Mutations in an antibody Fv modelled against a carrier domain

The target was a carrier domain-containing protein, and the site examined comprised helical surface and adjoining loops.

Target sequence: MKDKVEGIIFAAVDGLSHVLAQPVDCTAGSETALFGAEGQLDSMSLVSLIVSVEEAVEEAFGVAIVLASEKAMSARRSPFASVASLTEHVVTLIGEHAHA

Starting Fv: VH: EVKLVESGGGLVQPGGSLSLSCAASGFTFSDILMTWVRQPPGKALEWLALIDNEDEGETTEYSASVKGRFTISRDNSQSILYLQMNALRAEDSATYYCTRFHILFYGSDYWGQGTTLTVSS VL: DIQMTQSPASLSVSVGETVTITCRATKNIKNFVAWYQQKQGRSPQLLVYAAGNLGDGVPSRFSGSGSGTQFSLRINSLQSEDFGNYYCQHSSDDAFTFGGGTKLEIK

Predicted starting complex, target first:
Amino acid sequence: MKDKVEGIIFAAVDGLSHVLAQPVDCTAGSETALFGAEGQLDSMSLVSLIVSVEEAVEEAFGVAIVLASEKAMSARRSPFASVASLTEHVVTLIGEHAHA
Amino acid sequence: EVKLVESGGGLVQPGGSLSLSCAASGFTFSDILMTWVRQPPGKALEWLALIDNEDEGETTEYSASVKGRFTISRDNSQSILYLQMNALRAEDSATYYCTRFHILFYGSDYWGQGTTLTVSS
Amino acid sequence: DIQMTQSPASLSVSVGETVTITCRATKNIKNFVAWYQQKQGRSPQLLVYAAGNLGDGVPSRFSGSGSGTQFSLRINSLQSEDFGNYYCQHSSDDAFTFGGGTKLEIK
């Protein structure tokens, strides 16, 4: 599951990079910075990424998850900080849906 | 609607203590990073402290001007933010605001009306 | 520690003029800047977020710009309700420091 989710995130980042002023540099792999002080995305690009990932997860796993809760948006240790942290956030949300 | 209401301000002698509270409603308080900001009469806004949400461990940060004298805390069951202020000085005289912080905005999207502290020698 | 230097400290201008207020950060803070408006006797209100985005209900005569270390707030065709105080704030690290403020007064 984790590897499949990470692949979804990299594909969404790649798709987003086609419309950014500068493509996201993914050479750090799972440690690729997304949002925050070291991040490569601004707030609007993050929203676009969130929508893409939510859609791809629903297609791949048959579950509708919500990545951008008010809680997630008010956390200094943001789940959106890197590909790795976003992957873990998505995996957690898929698991919560499966147990509901 | 989001609503923040500060209370507890008043007149205190130098060296004294006072506790401020902020009653929050209209959102899930335990999910939200909260801050205290003050403004001395006729002067600039000054950020004082923050407290993380419950899942982040309610970790705190303080400005250098108040660290060691002020303590931010929260009661998530009652949706109340607190600021305990000790060793008060004349320069602590200000209006004190509680705020709700939003990381996508990089700022405080909701502010209370403020409560006024006067430290008089 | 990151400091915000806001200028000018005050402006005296007429209705209909265009003004620009600036903030400079001592370190690269990307777009982690908010601008607030505070009218006399009122609480501050979020005006601009993420350096360049208008808050809900903010008139289009306001605009924010900048990234990195230099940021600006512009008010075009200044209206009488725009007089008051303006503050920038960064939230790039653990200290959410404000600029020193700009008082905007009627000439």

All structures and changes in binding were computed, and none was measured. Numbering is sequential along each chain. Binder residues are labelled VH or VL, and all others belong to the target. Each variant was compared with the parent, the best design up to that point. The starting Fv had no reliably predicted binding mode.

1. VH D55K reversed a charge in CDR-H2, where VH Asp55 had no assignable contacts. The calculation disfavored it. The binding mode remained undefined, leaving no structural explanation.

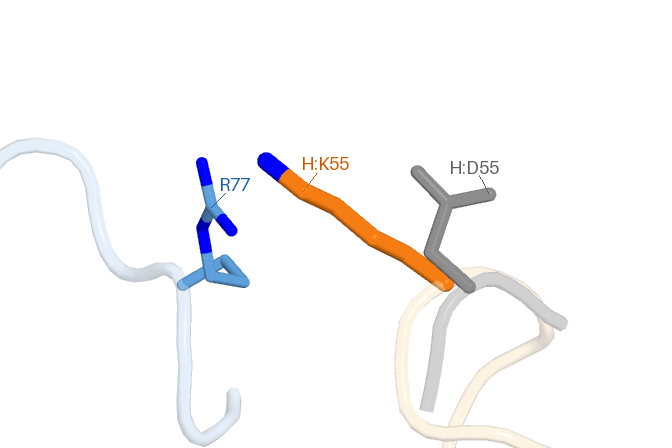
VH D55K with target Arg77, the old binder overlaid on the new pose (old side chain gray, new orange, target residues blue). Each close-up shows one of several predicted models, with close polar atoms joined by dashes; some don't hold up in repeat predictions, and the text doesn't count them.

2. VH D52N replaced a CDR-H2 carboxylate, also without known partners, with a neutral amide. It was predicted to be deleterious, and the Fv still lacked a dependable pose.

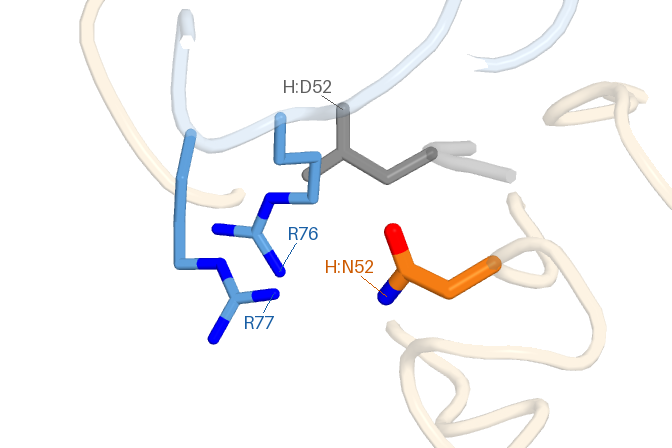
VH D52N with target Arg76 and Arg77.

3. VL F32M exchanged a CDR-L1 aromatic ring of unknown contacts for a flexible thioether. The variant underperformed in silico, with no trustworthy interface to show why.

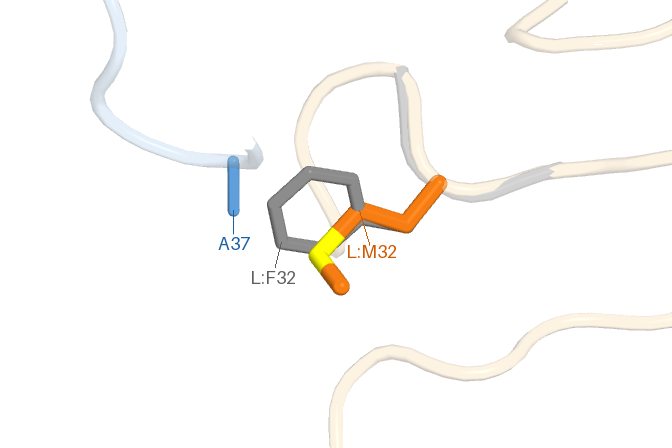
VL F32M with target Ala37, the old binder overlaid on the new pose.

4. VL K30E reversed the charge of VL Lys30, a CDR-L1 residue with no established partner. This was predicted to be harmful. The placement of the Fv stayed uncertain.

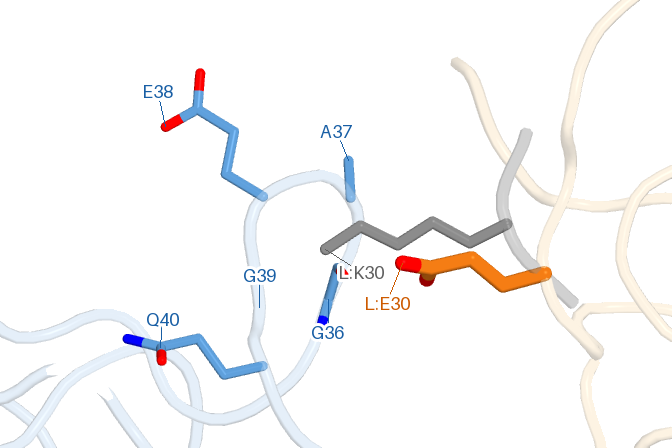
VL K30E with the target loop from Gly36 to Gln40.

5. VL K30S put a short, neutral hydroxyl side chain in place of the same lysine. The mutation was disfavored by the calculation, and no contacts could be assigned.

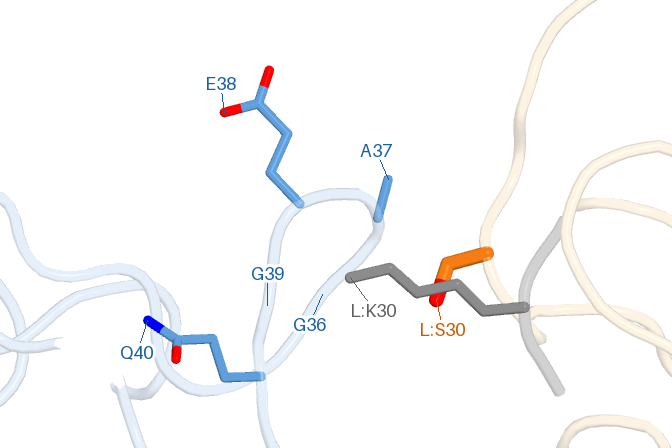
VL K30S with target Gly36 to Gln40.

6. VH I103E + VL S92Y introduced an acid into CDR-H3 and an aromatic ring into CDR-L3, at positions without defined contacts. Together they underperformed in silico. The pose remained unresolved, and their effects could not be separated.

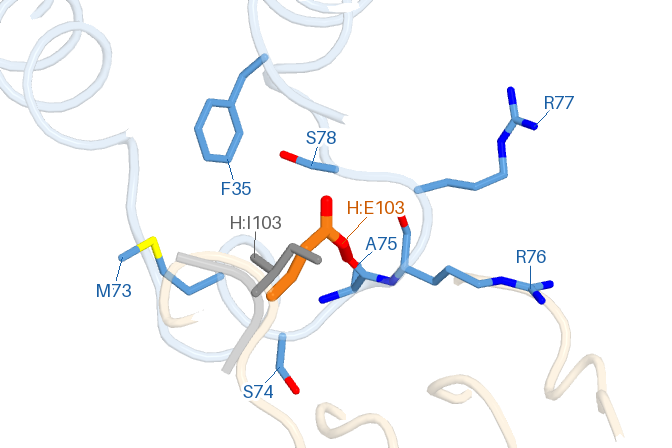
VH I103E with target Phe35 and Met73 to Ser78.

7. VL K30H substituted an imidazole for the still unplaced lysine. It was predicted to be deleterious and gave no reliable pose. Acidic, small and aromatic replacements had thus all fared worse than VL Lys30, suggesting that its length or positive charge mattered.

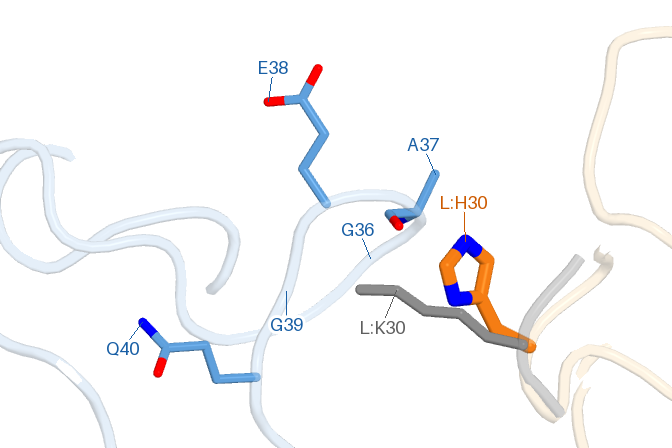
VL K30H with target Gly36 to Gln40.

8. VH I103P placed a proline in CDR-H3, where VH Ile103 had no assignable contacts. The calculation strongly favored this variant, which became the parent. A well-defined complex emerged, with VH Pro103 against Ser74 and Arg76. Proline restricts backbone rotation and may have held the loop in a shape that suited the site.

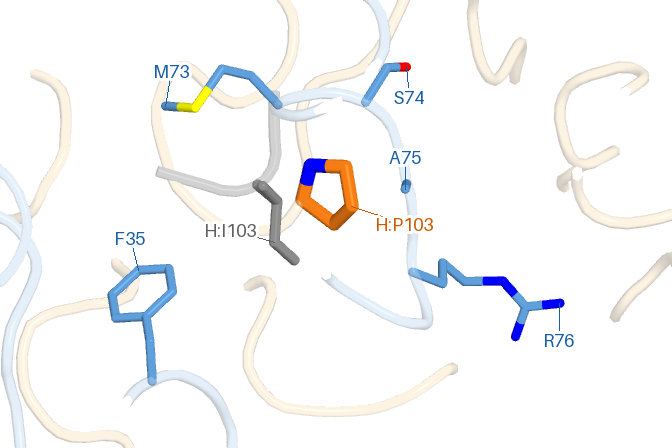
VH I103P with target Phe35 and Met73 to Arg76.

9. VH E56Y + VL N53M altered CDR-H2 and CDR-L2. VH Glu56 had contacted Ala75 and Arg77 and hydrogen-bonded to the backbone of Arg76 and Arg77, while VL Asn53 had grazed Met44. The pair was predicted to be harmful. VH Tyr56 kept the packing without the hydrogen bonds, and VL Met53 found no stable partner. VH Asn53 gained a hydrogen bond to the Lys71 backbone, but the VH Pro103 contact with Arg76 and the VL Lys30 bond to the Ala37 backbone disappeared. The net loss of polar anchoring was a plausible cause.

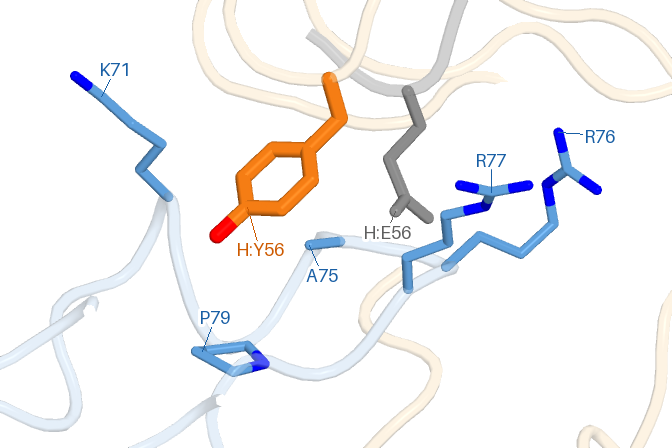
VH E56Y with target Lys71, Ala75, Arg76, Arg77 and Pro79.

10. VH N53Q + VH L104F enlarged side chains in CDR-H2 and CDR-H3. VH Asn53 had only brushed Lys71, Ser74 and Ala75; VH Leu104 had lain against Phe35 and Ser78, its backbone hydrogen-bonded to Ser43. The variant outperformed the parent in silico and replaced it. VH Gln53 hydrogen-bonded to the backbone of Lys71 and Ser74 and contacted Ala75. VH Phe104 met Phe35 and Gly36 and kept the Ser43 bond. Arg76 gained contact with VH Glu56 but lost a hydrogen bond with VH Thr59. The longer amide and the aromatic ring could each have contributed.

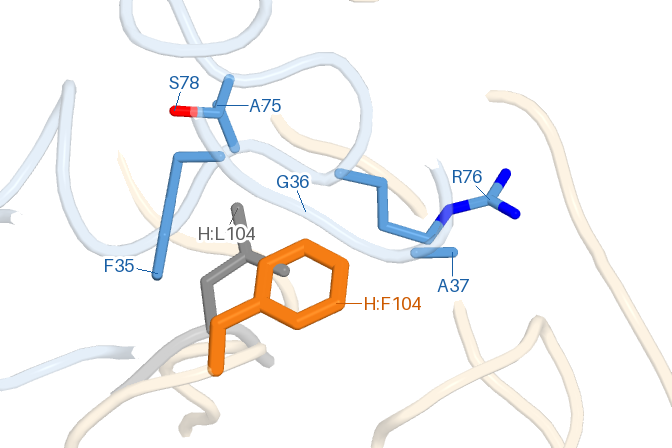
VH L104F with target Phe35, Gly36, Ala37 and Ser78.

11. VH F27L + VH D52I changed a CDR-H1 residue in marginal contact with Glu70 and a CDR-H2 acid salt-bridged to Arg76. The combination was predicted to be highly deleterious. The pose was no longer reliable. Replacing the arginine's counter-charge with a hydrocarbon seemed the likelier cause, although neither mutation was tested alone.

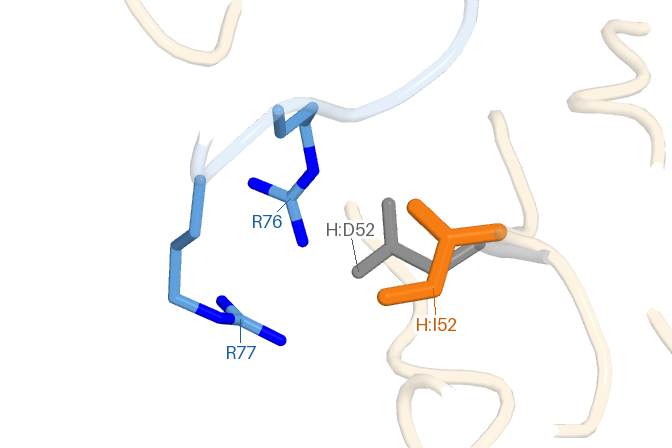
VH D52I with target Arg76 and Arg77, the variant overlaid on the earlier design's pose.

12. VH H102M + VL S92Y modified both third CDRs. VH His102 had made slight contact with Glu70, Met73 and Ser74, as had VL Ser92 with Ala37. The pair was predicted to be beneficial and was carried forward. VH Met102 settled against the same helical residues, while VL Tyr92 rested on Ala37 and hydrogen-bonded to its backbone, a bond that VL Lys30 lost. Closer packing at either position may have accounted for the gain.

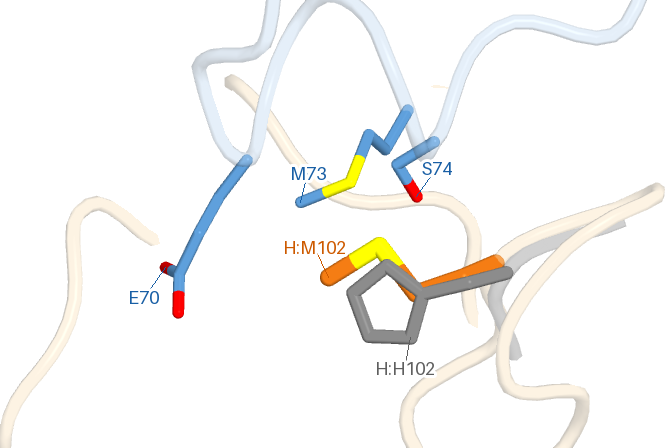
VH H102M with target Glu70, Met73 and Ser74.

13. VH I32V shortened a CDR-H1 side chain that had rested against Glu70. The calculation disfavored the change. VH Val32 contacted Ser74 instead, and CDR-H3 shifted: VH Pro103 reached Ala75 and VH Phe104 reached Leu46 and Ile50, while VH Phe105 left Phe35 and Leu46 and VH Tyr106 left Met73. Valine may have been too small to preserve the fit at Glu70.

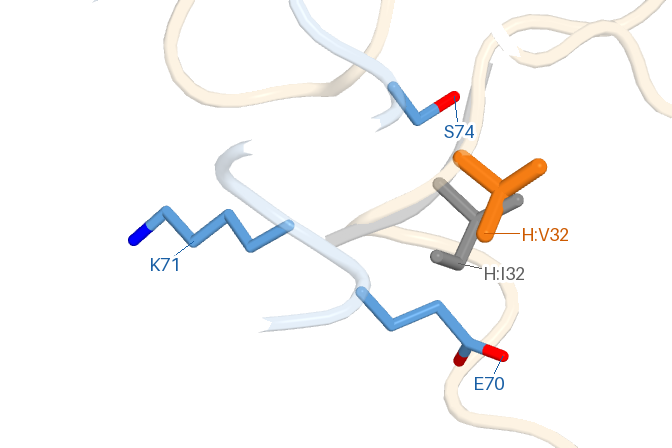
VH I32V with target Glu70, Lys71 and Ser74.

14. VH I32K put a positive charge in place of the same isoleucine beside Glu70. It underperformed in silico by a wide margin. VH Lys32 retained the contact and added a salt bridge to Glu70, so the contacts did not explain the result. The cost of stripping water from the amine may have outweighed the pairing, consistent with a position suited to isoleucine's nonpolar bulk.

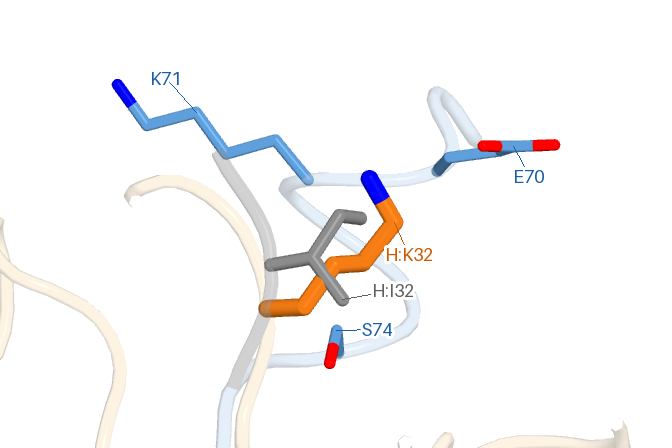
VH I32K with target Glu70, Lys71 and Ser74.

15. VH E56L + VH Y106G removed a CDR-H2 acid and a CDR-H3 ring. VH Glu56 had lain along Ala75 to Arg77, hydrogen-bonding to the backbone of both arginines and salt-bridging to Arg77; VH Tyr106 had contacted Met73. The variant was predicted to be harmful. VH Leu56 kept only packing with Ala75 and Arg77, and VH Gly106 had no persistent contact. Hydrogen bonds from VH Gln53 to Ser74 and VH Phe104 to Ser43 also vanished. New packing of VH Asp52 with Arg76 and VH Phe104 with Ser78 apparently did not compensate. As in variant 9, the glutamate's role was suggested but not isolated.

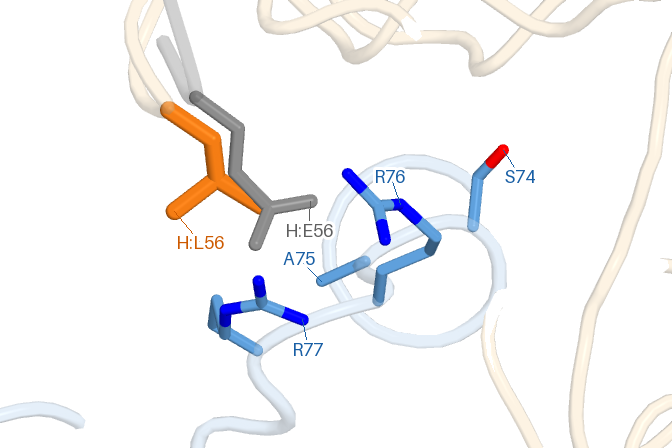
VH E56L with target Ser74 to Arg77.

16. VH F27Y added a hydroxyl to the CDR-H1 ring that skimmed Glu70. It was predicted to be neutral, and the parent was retained. VH Tyr27 remained peripheral, which probably explained the tolerance, although VH Ile32 gained contact with Ser74 and VH Asp52 with Arg76.

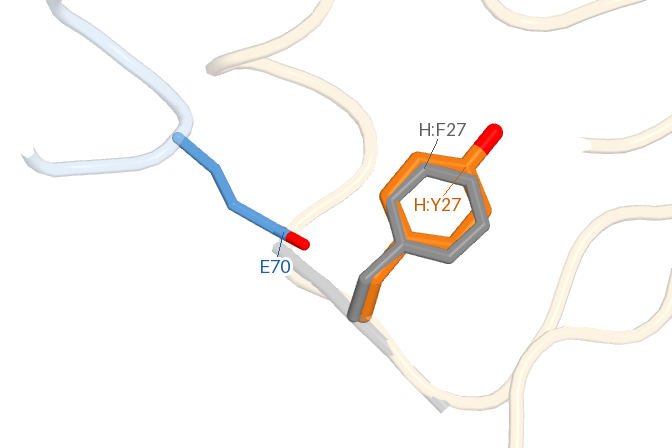
VH F27Y with target Glu70.

17. VH P103D replaced the CDR-H3 proline adjoining Ser74 with an acid. The mutation was strongly disfavored by the calculation. VH Asp103 and VH Phe104 formed main-chain hydrogen bonds with Met73, and some new packing appeared. However, the bonds from VH Gln53 to Ser74 and VH Phe104 to Ser43 were lost, as was the VH Leu50 contact with Arg76. Together with the isoleucine and glutamate results, this suggested that proline's backbone constraint mattered more than a negative charge near the arginines.

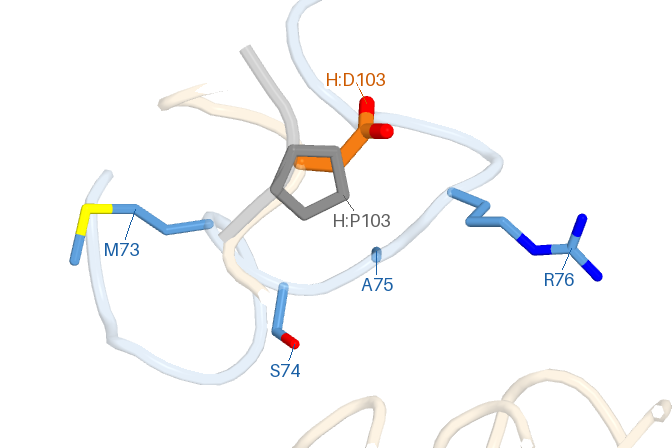
VH P103D with target Met73 to Arg76.

18. VL F32M revisited the CDR-L1 phenylalanine, which now lay against Phe35 and Gly36. The mutation was predicted to be helpful and was kept. VL Met32 contacted Gly36 and Ala37, and VH Pro103 reached Ala75. VH Phe104 gained Leu46 and Ile50 but lost its Ser43 bond, while VH Phe105 left Phe35 and Leu46. Similar CDR-H3 shifts had accompanied variant 13, so methionine's flexible fit against the loop may have been the difference. The contrast with variant 3 suggested that this benefit depended on the interface established in between.

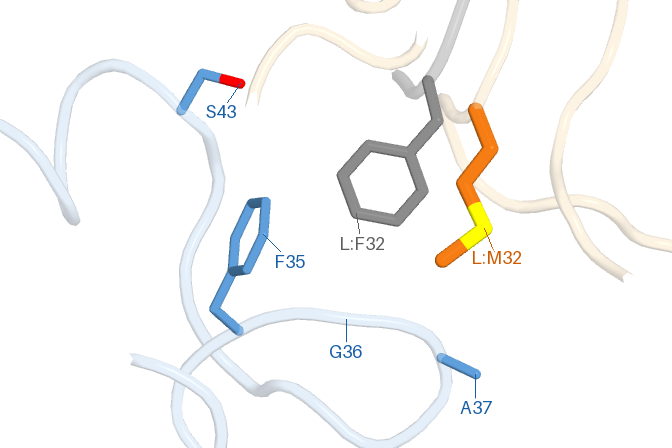
VL F32M with target Phe35, Gly36, Ala37 and Ser43.

Variant 18 was the best design overall, combining VH N53Q + H102M + I103P + L104F with VL F32M + S92Y. It far outperformed the starting Fv in silico and had a confidently predicted interface.

Final Fv: VH: EVKLVESGGGLVQPGGSLSLSCAASGFTFSDILMTWVRQPPGKALEWLALIDQEDEGETTEYSASVKGRFTISRDNSQSILYLQMNALRAEDSATYYCTRFMPFFYGSDYWGQGTTLTVSS VL: DIQMTQSPASLSVSVGETVTITCRATKNIKNMVAWYQQKQGRSPQLLVYAAGNLGDGVPSRFSGSGSGTQFSLRINSLQSEDFGNYYCQHSYDDAFTFGGGTKLEIK

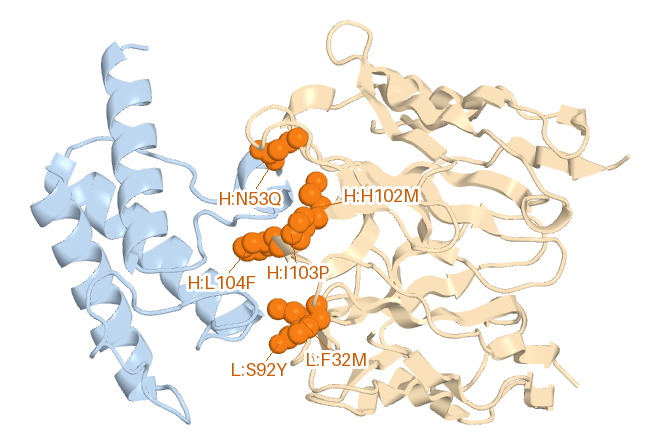
The final complex, with the target pale blue, the binder pale orange and side chains that differ from the start as orange spheres.

The predictions favored a constrained, largely nonpolar CDR-H3 against the target's helices. Proline at VH 103, beside Ser74 to Arg76, gave the clearest single gain. In the final model, VH Met102 covered Glu70, Met73 and Ser74, while VH Phe104 occupied the hydrophobic patch of Leu46, Ile50, Met73 and Phe80, supported by VH Phe105 on Met73 and VH Tyr106 on Phe35.

Around this core, the predictions favored acids facing the target's basic residues: VH Asp52, VH Glu61 and VL Asp94 at Arg76, VH Glu56 at Arg77, and VH Asp55 at Lys71. Exposed target backbone suited long polar side chains, namely VH Gln53 at Lys71 and Ser74 and VL Lys30 at Gly36 and Gly39. Methionine at VL 32 suited Gly36 and Ala37 once the pose was established. Glu70 paired with VH Arg100, but its neighbor at VH 32 was best left as isoleucine.

The changes to avoid, by these predictions, were an acid at VH 103, a smaller or positively charged residue at VH 32, and replacement of VL Lys30 or the CDR-H2 acids, although the evidence for several of these came from paired mutations or uncertain poses. An added salt bridge or hydrogen bond did not by itself ensure better predicted binding.